# Mutating a minibinder against a DUF1289 protein

The target is a DUF1289 domain-containing protein from Pseudomonadaceae.

Target sequence: MSESAVHRQKTPCVGLCSTVFGDLVCRGCRRFLHEIVDWNRYDAEQKAAVWRRIEQLTEQVVMTRIEIISMIRFRQTLAAAKLPGVEELPLALQIHRLLTRLPDDWPEDCGIGPRADYRTLGRRQLREVIDQELFALADAYYQRHVAGGQGAGLMPGS

Starting binder: NLSKEEVVSILENTESDILKYVKENGGDVDKFAKNIESIKKKIKEGKVKDIKDKMFLGHILDIAEKIENPVLIEILKEFLKKILQ

Predicted complex (target, then binder):
Amino acid sequence: MSESAVHRQKTPCVGLCSTVFGDLVCRGCRRFLHEIVDWNRYDAEQKAAVWRRIEQLTEQVVMTRIEIISMIRFRQTLAAAKLPGVEELPLALQIHRLLTRLPDDWPEDCGIGPRADYRTLGRRQLREVIDQELFALADAYYQRHVAGGQGAGLMPGS
Amino acid sequence: NLSKEEVVSILENTESDILKYVKENGGDVDKFAKNIESIKKKIKEGKVKDIKDKMFLGHILDIAEKIENPVLIEILKEFLKKILQ
Repeated sequence: MSESAVHRQKTPCVGLCSTVFGDLVCRGCRRFLHEIVDWNRYDAEQKAAVWRRIEQLTEQVVMTRIEIISMIRFRQTLAAAKLPGVEELPLALQIHRLLTRLPDDWPEDCGIGPRADYRTLGRRQLREVIDQELFALADAYYQRHVAGGQGAGLMPGS
Repeated sequence: NLSKEEVVSILENTESDILKYVKENGGDVDKFAKNIESIKKKIKEGKVKDIKDKMFLGHILDIAEKIENPVLIEILKEFLKKILQ
């Protein structure tokens, strides 16, 4: 296995599954409809490629909106949340998973917080802003590279 | 050899666990339940043909892995493999 973490062989599904309601990109896991259909036929490199796209997208959106105030407190908060397998995920995905579990107000000692432009938002609002942008960027990629007929657009995670 | 009755049976027996996972993660339980009923009927009738049906079964398989139900995983992997040939 390349440098990719073991988590990249597991499904990125988080139970939201919005493609069943007409989306071509899942709002929960950011996979394209065809990637969900094909997931269990993908080899290790194909699964890793899908994960790399999801991870890069999540990093771009999350890390421009959330700052780490204290890594020690963040790790304590993350451990207390008891999210299965989360320790294996890249930082941006750990933060995103945690946003689902934190109360709508920001606990003072959770170790993360909104960057300046987002400090007036509650946690649920900030998560909604993040999730909307993740969907918008993933959909734009889908339209450009999968639906738009670009030569390389059908490769998993490329 | 996997039968349609086996696939429908495991979906019926695991539906509550599937919906619990969906609810806990913010999914639309009512719509998901309606899709489970629809796919069971299509399986019984041999009418799992369009991409959205196959995608829905892919999501159920993902959830099966998350809830760690090995019988559901095995049956859905085999069924999905068969209908994707």

All structures and effects on binding described here come from computation rather than experiment.

## Step 1: K31R

Binder Lys31, in helix 2, rests against target Phe21 and becomes arginine. Predicted binding is essentially unchanged, so the starting design remains the reference. Arg31 meets the same ring, suggesting that either long side chain can cover it.

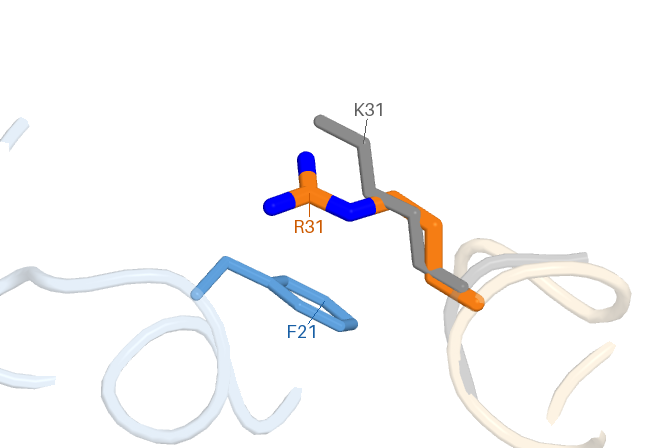
K31R beside target Phe21, with the old side chain gray, the new one orange and the target blue. Throughout, dashed lines are the polar contacts of just the one model drawn; some don't hold up in repeat predictions, and the text doesn't count them.

## Step 2: Y21V + D28I + I63Y + E65A

Binder Tyr21 contacts target Gly15, and binder Asp28 contacts target Phe21. Binder Ile63 grazes target Cys13 and Cys17, as binder Glu65 does target Thr11 and Asn40. The variant is predicted to bind far worse and is dropped. It cannot be placed reliably on the target, and no single mutation can be blamed.

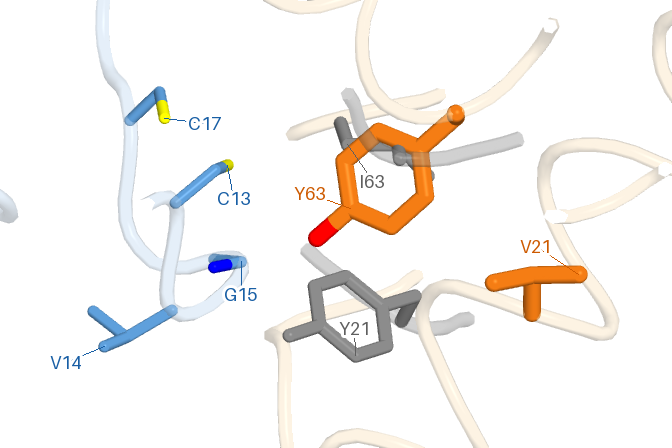
I63Y and Y21V with target Cys13, Val14, Gly15 and Cys17.

## Step 3: Y21L + I51E + M55H + I67V

Binder Tyr21 lies on target Gly15. In binder helix 3, Ile51 touches target Leu33 and Val37, Met55 touches target Thr19, Val20, Leu33 and Ile36, and Ile67 has no consistent partner. Predicted affinity is far lower, and the reference stays. No dependable binding arrangement emerges. Polar side chains facing a largely hydrophobic patch are a plausible cause, though their effect is not isolated.

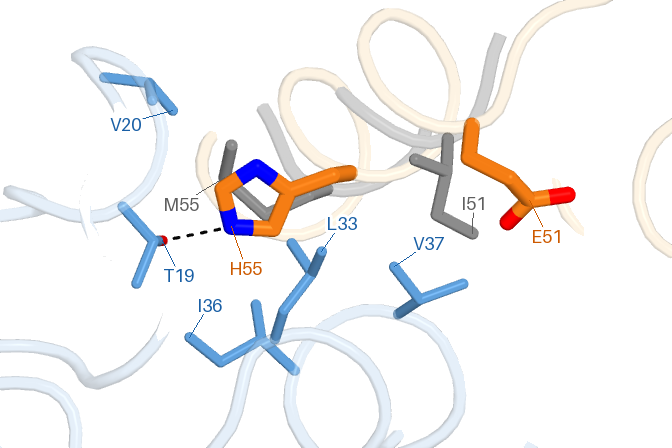
M55H and I51E with target Thr19, Val20, Leu33, Ile36 and Val37.

## Step 4: Y21L + N25L + F32Y + L84S

Binder Tyr21 and Asn25 share target Gly15, with Asn25 also reaching target Val14. Binder Phe32 meets target Cys17, and binder Leu84 meets target Val37 and Arg41. This variant is expected to be a much weaker binder and is set aside.

Leu21 disengages and Ser84 only brushes target Arg41. Leu25 contacts target Gly15 and Leu16, while Tyr32 touches target Val20 and hydrogen-bonds to the target Cys17 backbone. Binder His59 loses its hydrogen bond to target Thr19 and its contact with target Ile36. These losses may outweigh the gains.

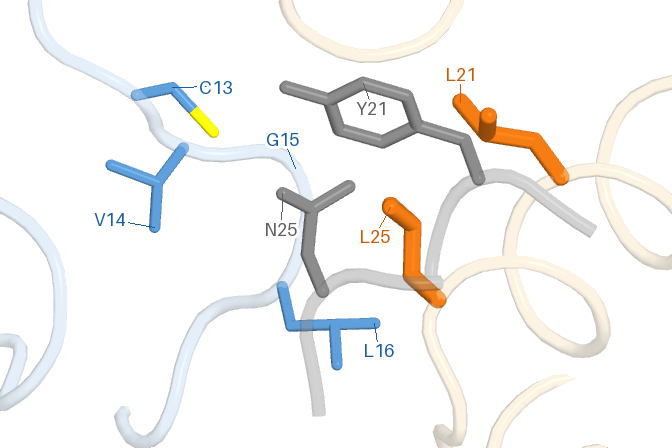
N25L and Y21L with target Cys13, Val14, Gly15 and Leu16.

## Step 5: L11F + D17F + V22L + I51E

In the binder, Leu11 and Asp17 make no lasting target contact, Val22 grazes target Gly15, and Ile51 covers target Leu33 and Val37. Predicted binding is weaker, so the reference holds. Phe11 and Phe17 stay unengaged and Leu22 stays marginal. Glu51 loses target Val37, and binder Asn25 loses target Val14. As in step 3, a carboxylate beside hydrophobic residues is a suspect.

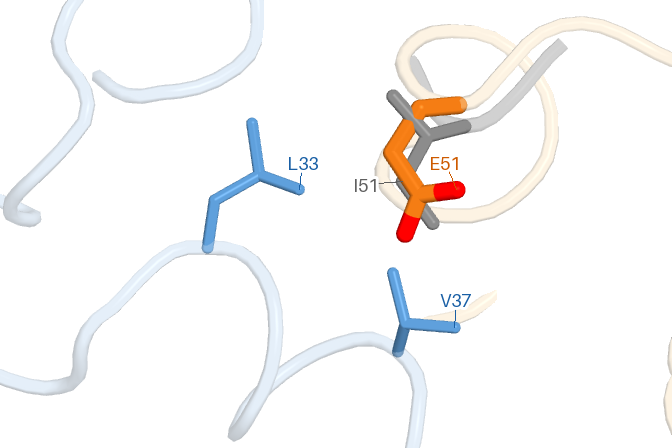
I51E with target Leu33 and Val37.

## Step 6: L80H

Binder Leu80, in helix 4, only brushes target Val37. Histidine here is predicted to be advantageous, and the variant becomes the reference. His80 is just as peripheral, and binder Leu84 loses target Val37, so the contacts do not explain the gain.

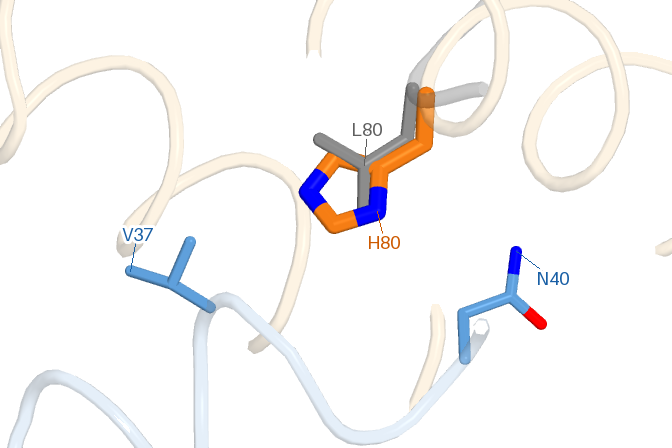
L80H with target Val37 and Asn40.

## Step 7: Y21F + G27T + K31E + K66L

Binder Tyr21 contacts target Gly15, binder loop residue Gly27 skims target Gly15 and Leu16, and binder Lys31 contacts target Phe21. Binder Lys66 touches target Thr11 and hydrogen-bonds to the target Cys13 backbone. The combination is predicted to bind better, and all four mutations enter the reference.

Thr27 hydrogen-bonds to the backbone of target Gly15 and Cys17 and leans on target Phe21. Binder Phe21 and Glu31 keep their predecessors' partners, Leu66 lies against target Thr11 and Cys13, and binder Asn25 loses a hydrogen bond to target Arg101. Threonine may help by fastening the target loop, but its contribution cannot be separated from the others.

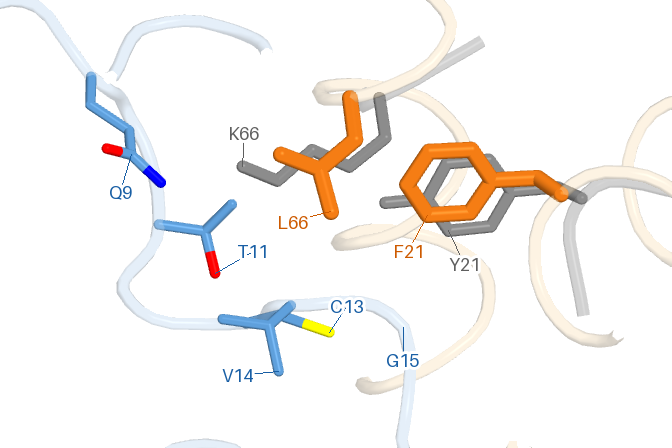
K66L and Y21F with target Gln9, Thr11, Cys13, Val14 and Gly15.

## Step 8: K52Y

Binder Lys52, in helix 3, has no regular target partner. With tyrosine, predicted affinity is lower, and lysine stays. Tyr52 reaches target Phe21, Gly22 and Leu33 and hydrogen-bonds to the Gly22 backbone. However, binder Thr27 and Glu31 lose target Phe21, and binder Met55 loses target Val20. The added ring appears to displace more useful contacts.

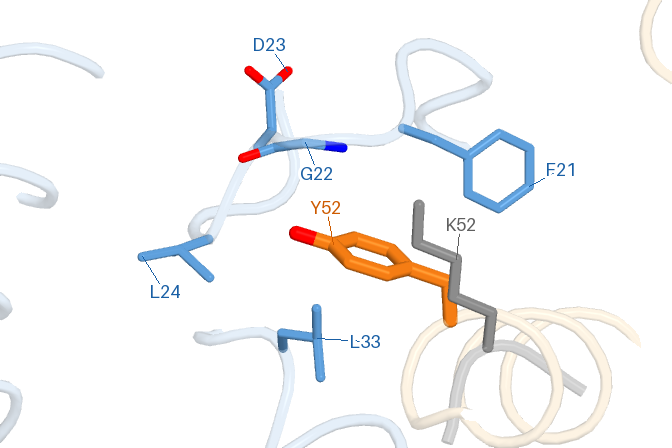
K52Y with target Phe21, Gly22, Asp23, Leu24 and Leu33.

## Step 9: L61E

Binder Leu61, in helix 3, sits against target Asn40. Glutamate is predicted to be severely damaging and is not kept. Glu61 hydrogen-bonds to Asn40, so the contacts alone do not account for the drop. Partly burying a charge may cost more than that bond returns.

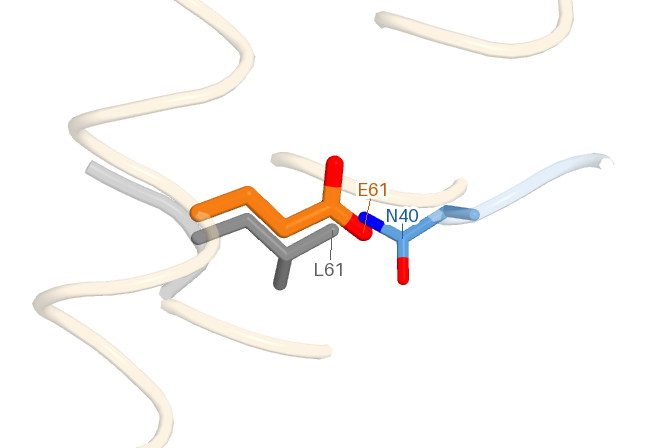
L61E with target Asn40.

## Step 10: N25T

Binder Asn25, in helix 1, contacts target Val14 and Gly15. Predicted binding with threonine is far weaker, leaving the reference unchanged. Thr25 hydrogen-bonds to the Gly15 backbone but gives up Val14. Binder Phe21 loses target Gly15, and binder Thr27 loses target Phe21 and its bond to target Cys17. Despite new contacts elsewhere with target Val37 and Asn40, the branched side chain seems to disturb the fit around the target loop.

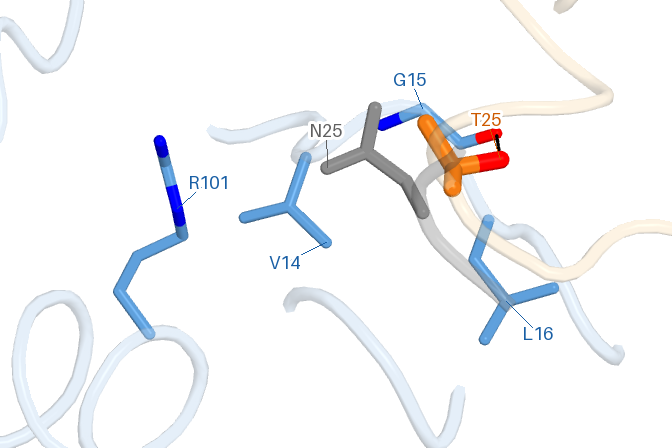
N25T with target Val14, Gly15, Leu16 and Arg101.

## Step 11: K81R

Binder Lys81, in helix 4, lightly touches target Asn40. Arginine is predicted to be tolerated, without a clear gain, and is not adopted. Arg81 rests on Asn40 and hydrogen-bonds to its backbone, a bond that may add little where water can compete.

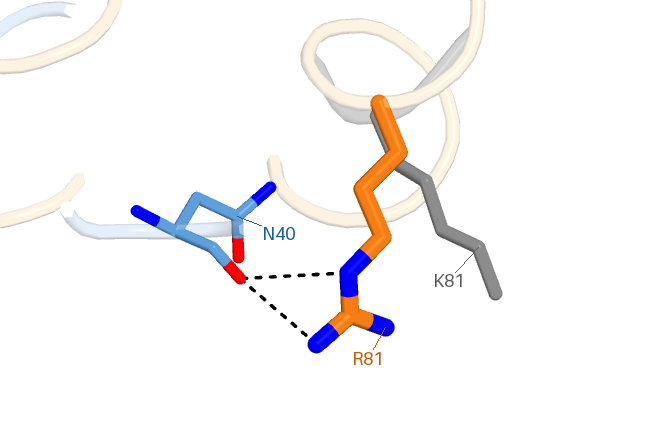
K81R with target Asn40.

## Step 12: D62Y

Binder Asp62, in helix 3, contacts target Thr11 and Cys13, hydrogen-bonds to Thr11 and forms a salt bridge with target Arg31. The tyrosine variant is expected to be a far weaker binder and is discarded. Its placement on the target is uncertain. A bulky neutral ring probably cannot replace a compact carboxylate paired with arginine.

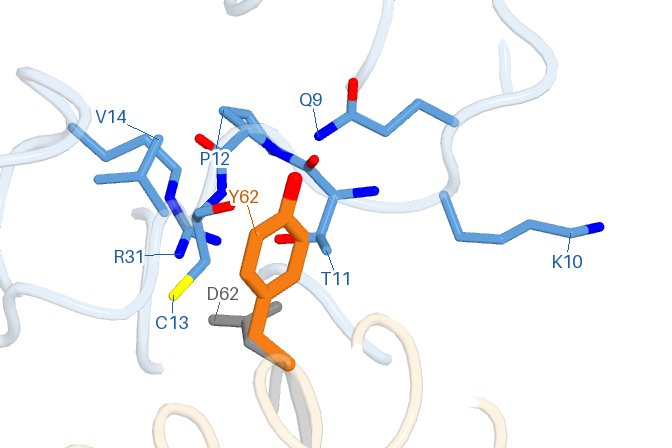
D62Y overlaid on the reference pose, with target Gln9, Lys10, Thr11, Pro12, Cys13, Val14 and Arg31.

## Step 13: I73F

Binder Ile73, in helix 4, makes no persistent target contact. With phenylalanine, predicted affinity is higher, and the mutation joins the reference. Phe73 reaches target Asn40, and binder Glu65 gains a hydrogen bond to the target Thr11 backbone. The larger side chain likely spans a gap that isoleucine leaves open.

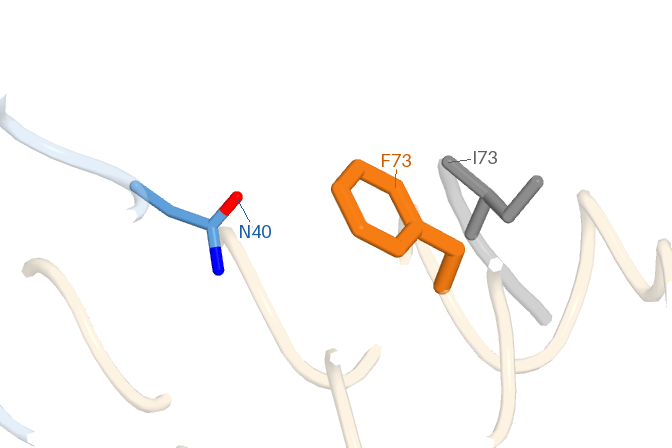
I73F with target Asn40.

## Step 14: L84I

Binder Leu84, in helix 4, lies against target Arg41. The isoleucine variant is predicted to bind about equally well, and leucine remains. Ile84 keeps the contact and adds a hydrogen bond from its own backbone to Arg41. Either aliphatic shape seems adequate.

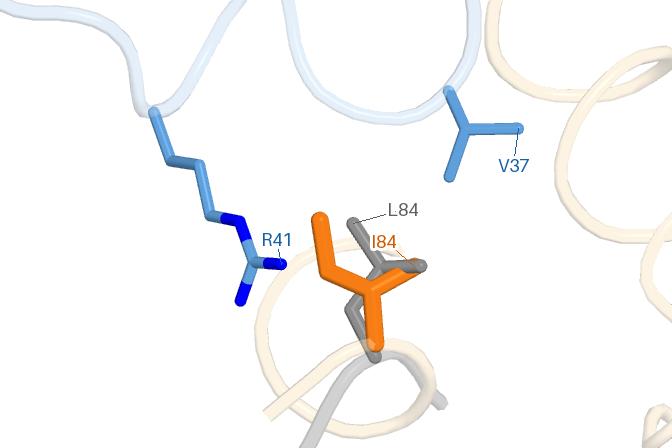
L84I with target Val37 and Arg41.

## Step 15: H80L

Binder His80, which skims target Val37, reverts to leucine. Predicted binding is about the same, so histidine stays. Leu80 remains marginal, binder Leu84 regains target Val37, and binder Phe32 loses target Val20. The advantage seen in step 6 may therefore depend on the surrounding sequence.

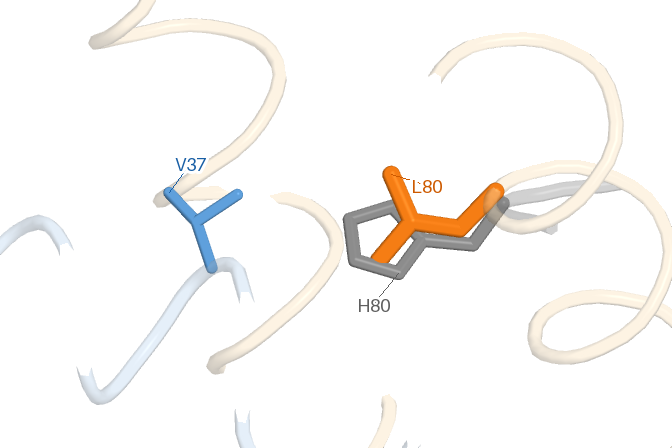
H80L with target Val37.

## Step 16: I51K + M55K + D62I + F73M

Binder Ile51 and Met55 together cover target Thr19, Val20, Leu33, Ile36 and Val37. Binder Asp62 engages target Thr11, Cys13 and Arg31, and binder Phe73 touches target Asn40. The set is predicted to be highly damaging and is rejected. No reliable complex results. Charging the hydrophobic face while removing the salt-bridging carboxylate is a likely cause, consistent with steps 3 and 12.

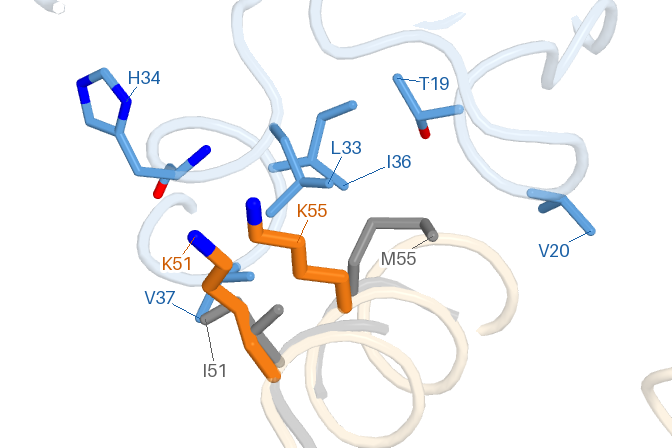
M55K and I51K overlaid on the reference pose, with target Thr19, Val20, Leu33, His34, Ile36 and Val37.

## Final design: Y21F + G27T + K31E + K66L + I73F + L80H

The best design is the reference from step 13, which is predicted to bind far better than the start and has a confidently modelled interface.

Final binder: NLSKEEVVSILENTESDILKFVKENGTDVDEFAKNIESIKKKIKEGKVKDIKDKMFLGHILDIAELIENPVLFEILKEFHKKILQ

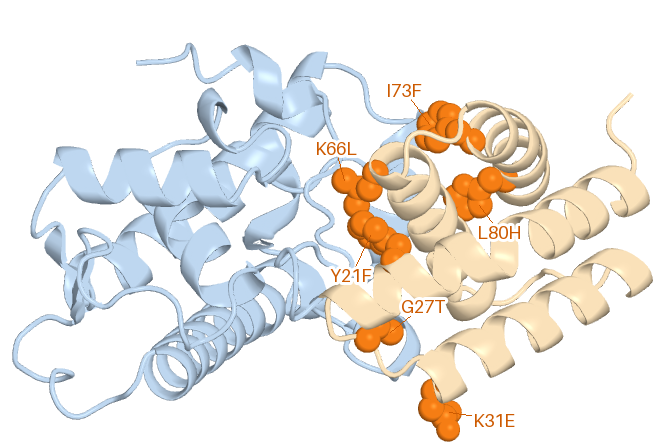
The final complex, with the target pale blue, the binder pale orange and side chains that differ from the start as orange spheres.

## What the predictions favor

Binder helix 3 carries much of the interface. The predictions favor a small acidic residue at 62, facing target Arg31 and Thr11, and hydrophobic residues at 51 and 55, covering target Val20, Leu33, Ile36 and Val37. Binder Phe56 and His59 adjoin this patch, though neither is varied. Near target Asn40, binder Leu61 is preferred to glutamate and binder Phe73 to isoleucine.

Along target residues 11 to 21, the favored binder keeps Asn25 and combines Phe21, Thr27, Glu31 and Leu66, with the small polar threonine bonding to the target backbone. Those four are supported only as a group. Conservative swaps at binder positions 31, 81 and 84 matter little.

The predictions argue against charge at binder position 61, and probably at 51 and 55, against tyrosine at 52 or 62, and against threonine at 25. They also caution against pursuing an extra hydrogen bond at the expense of existing packing.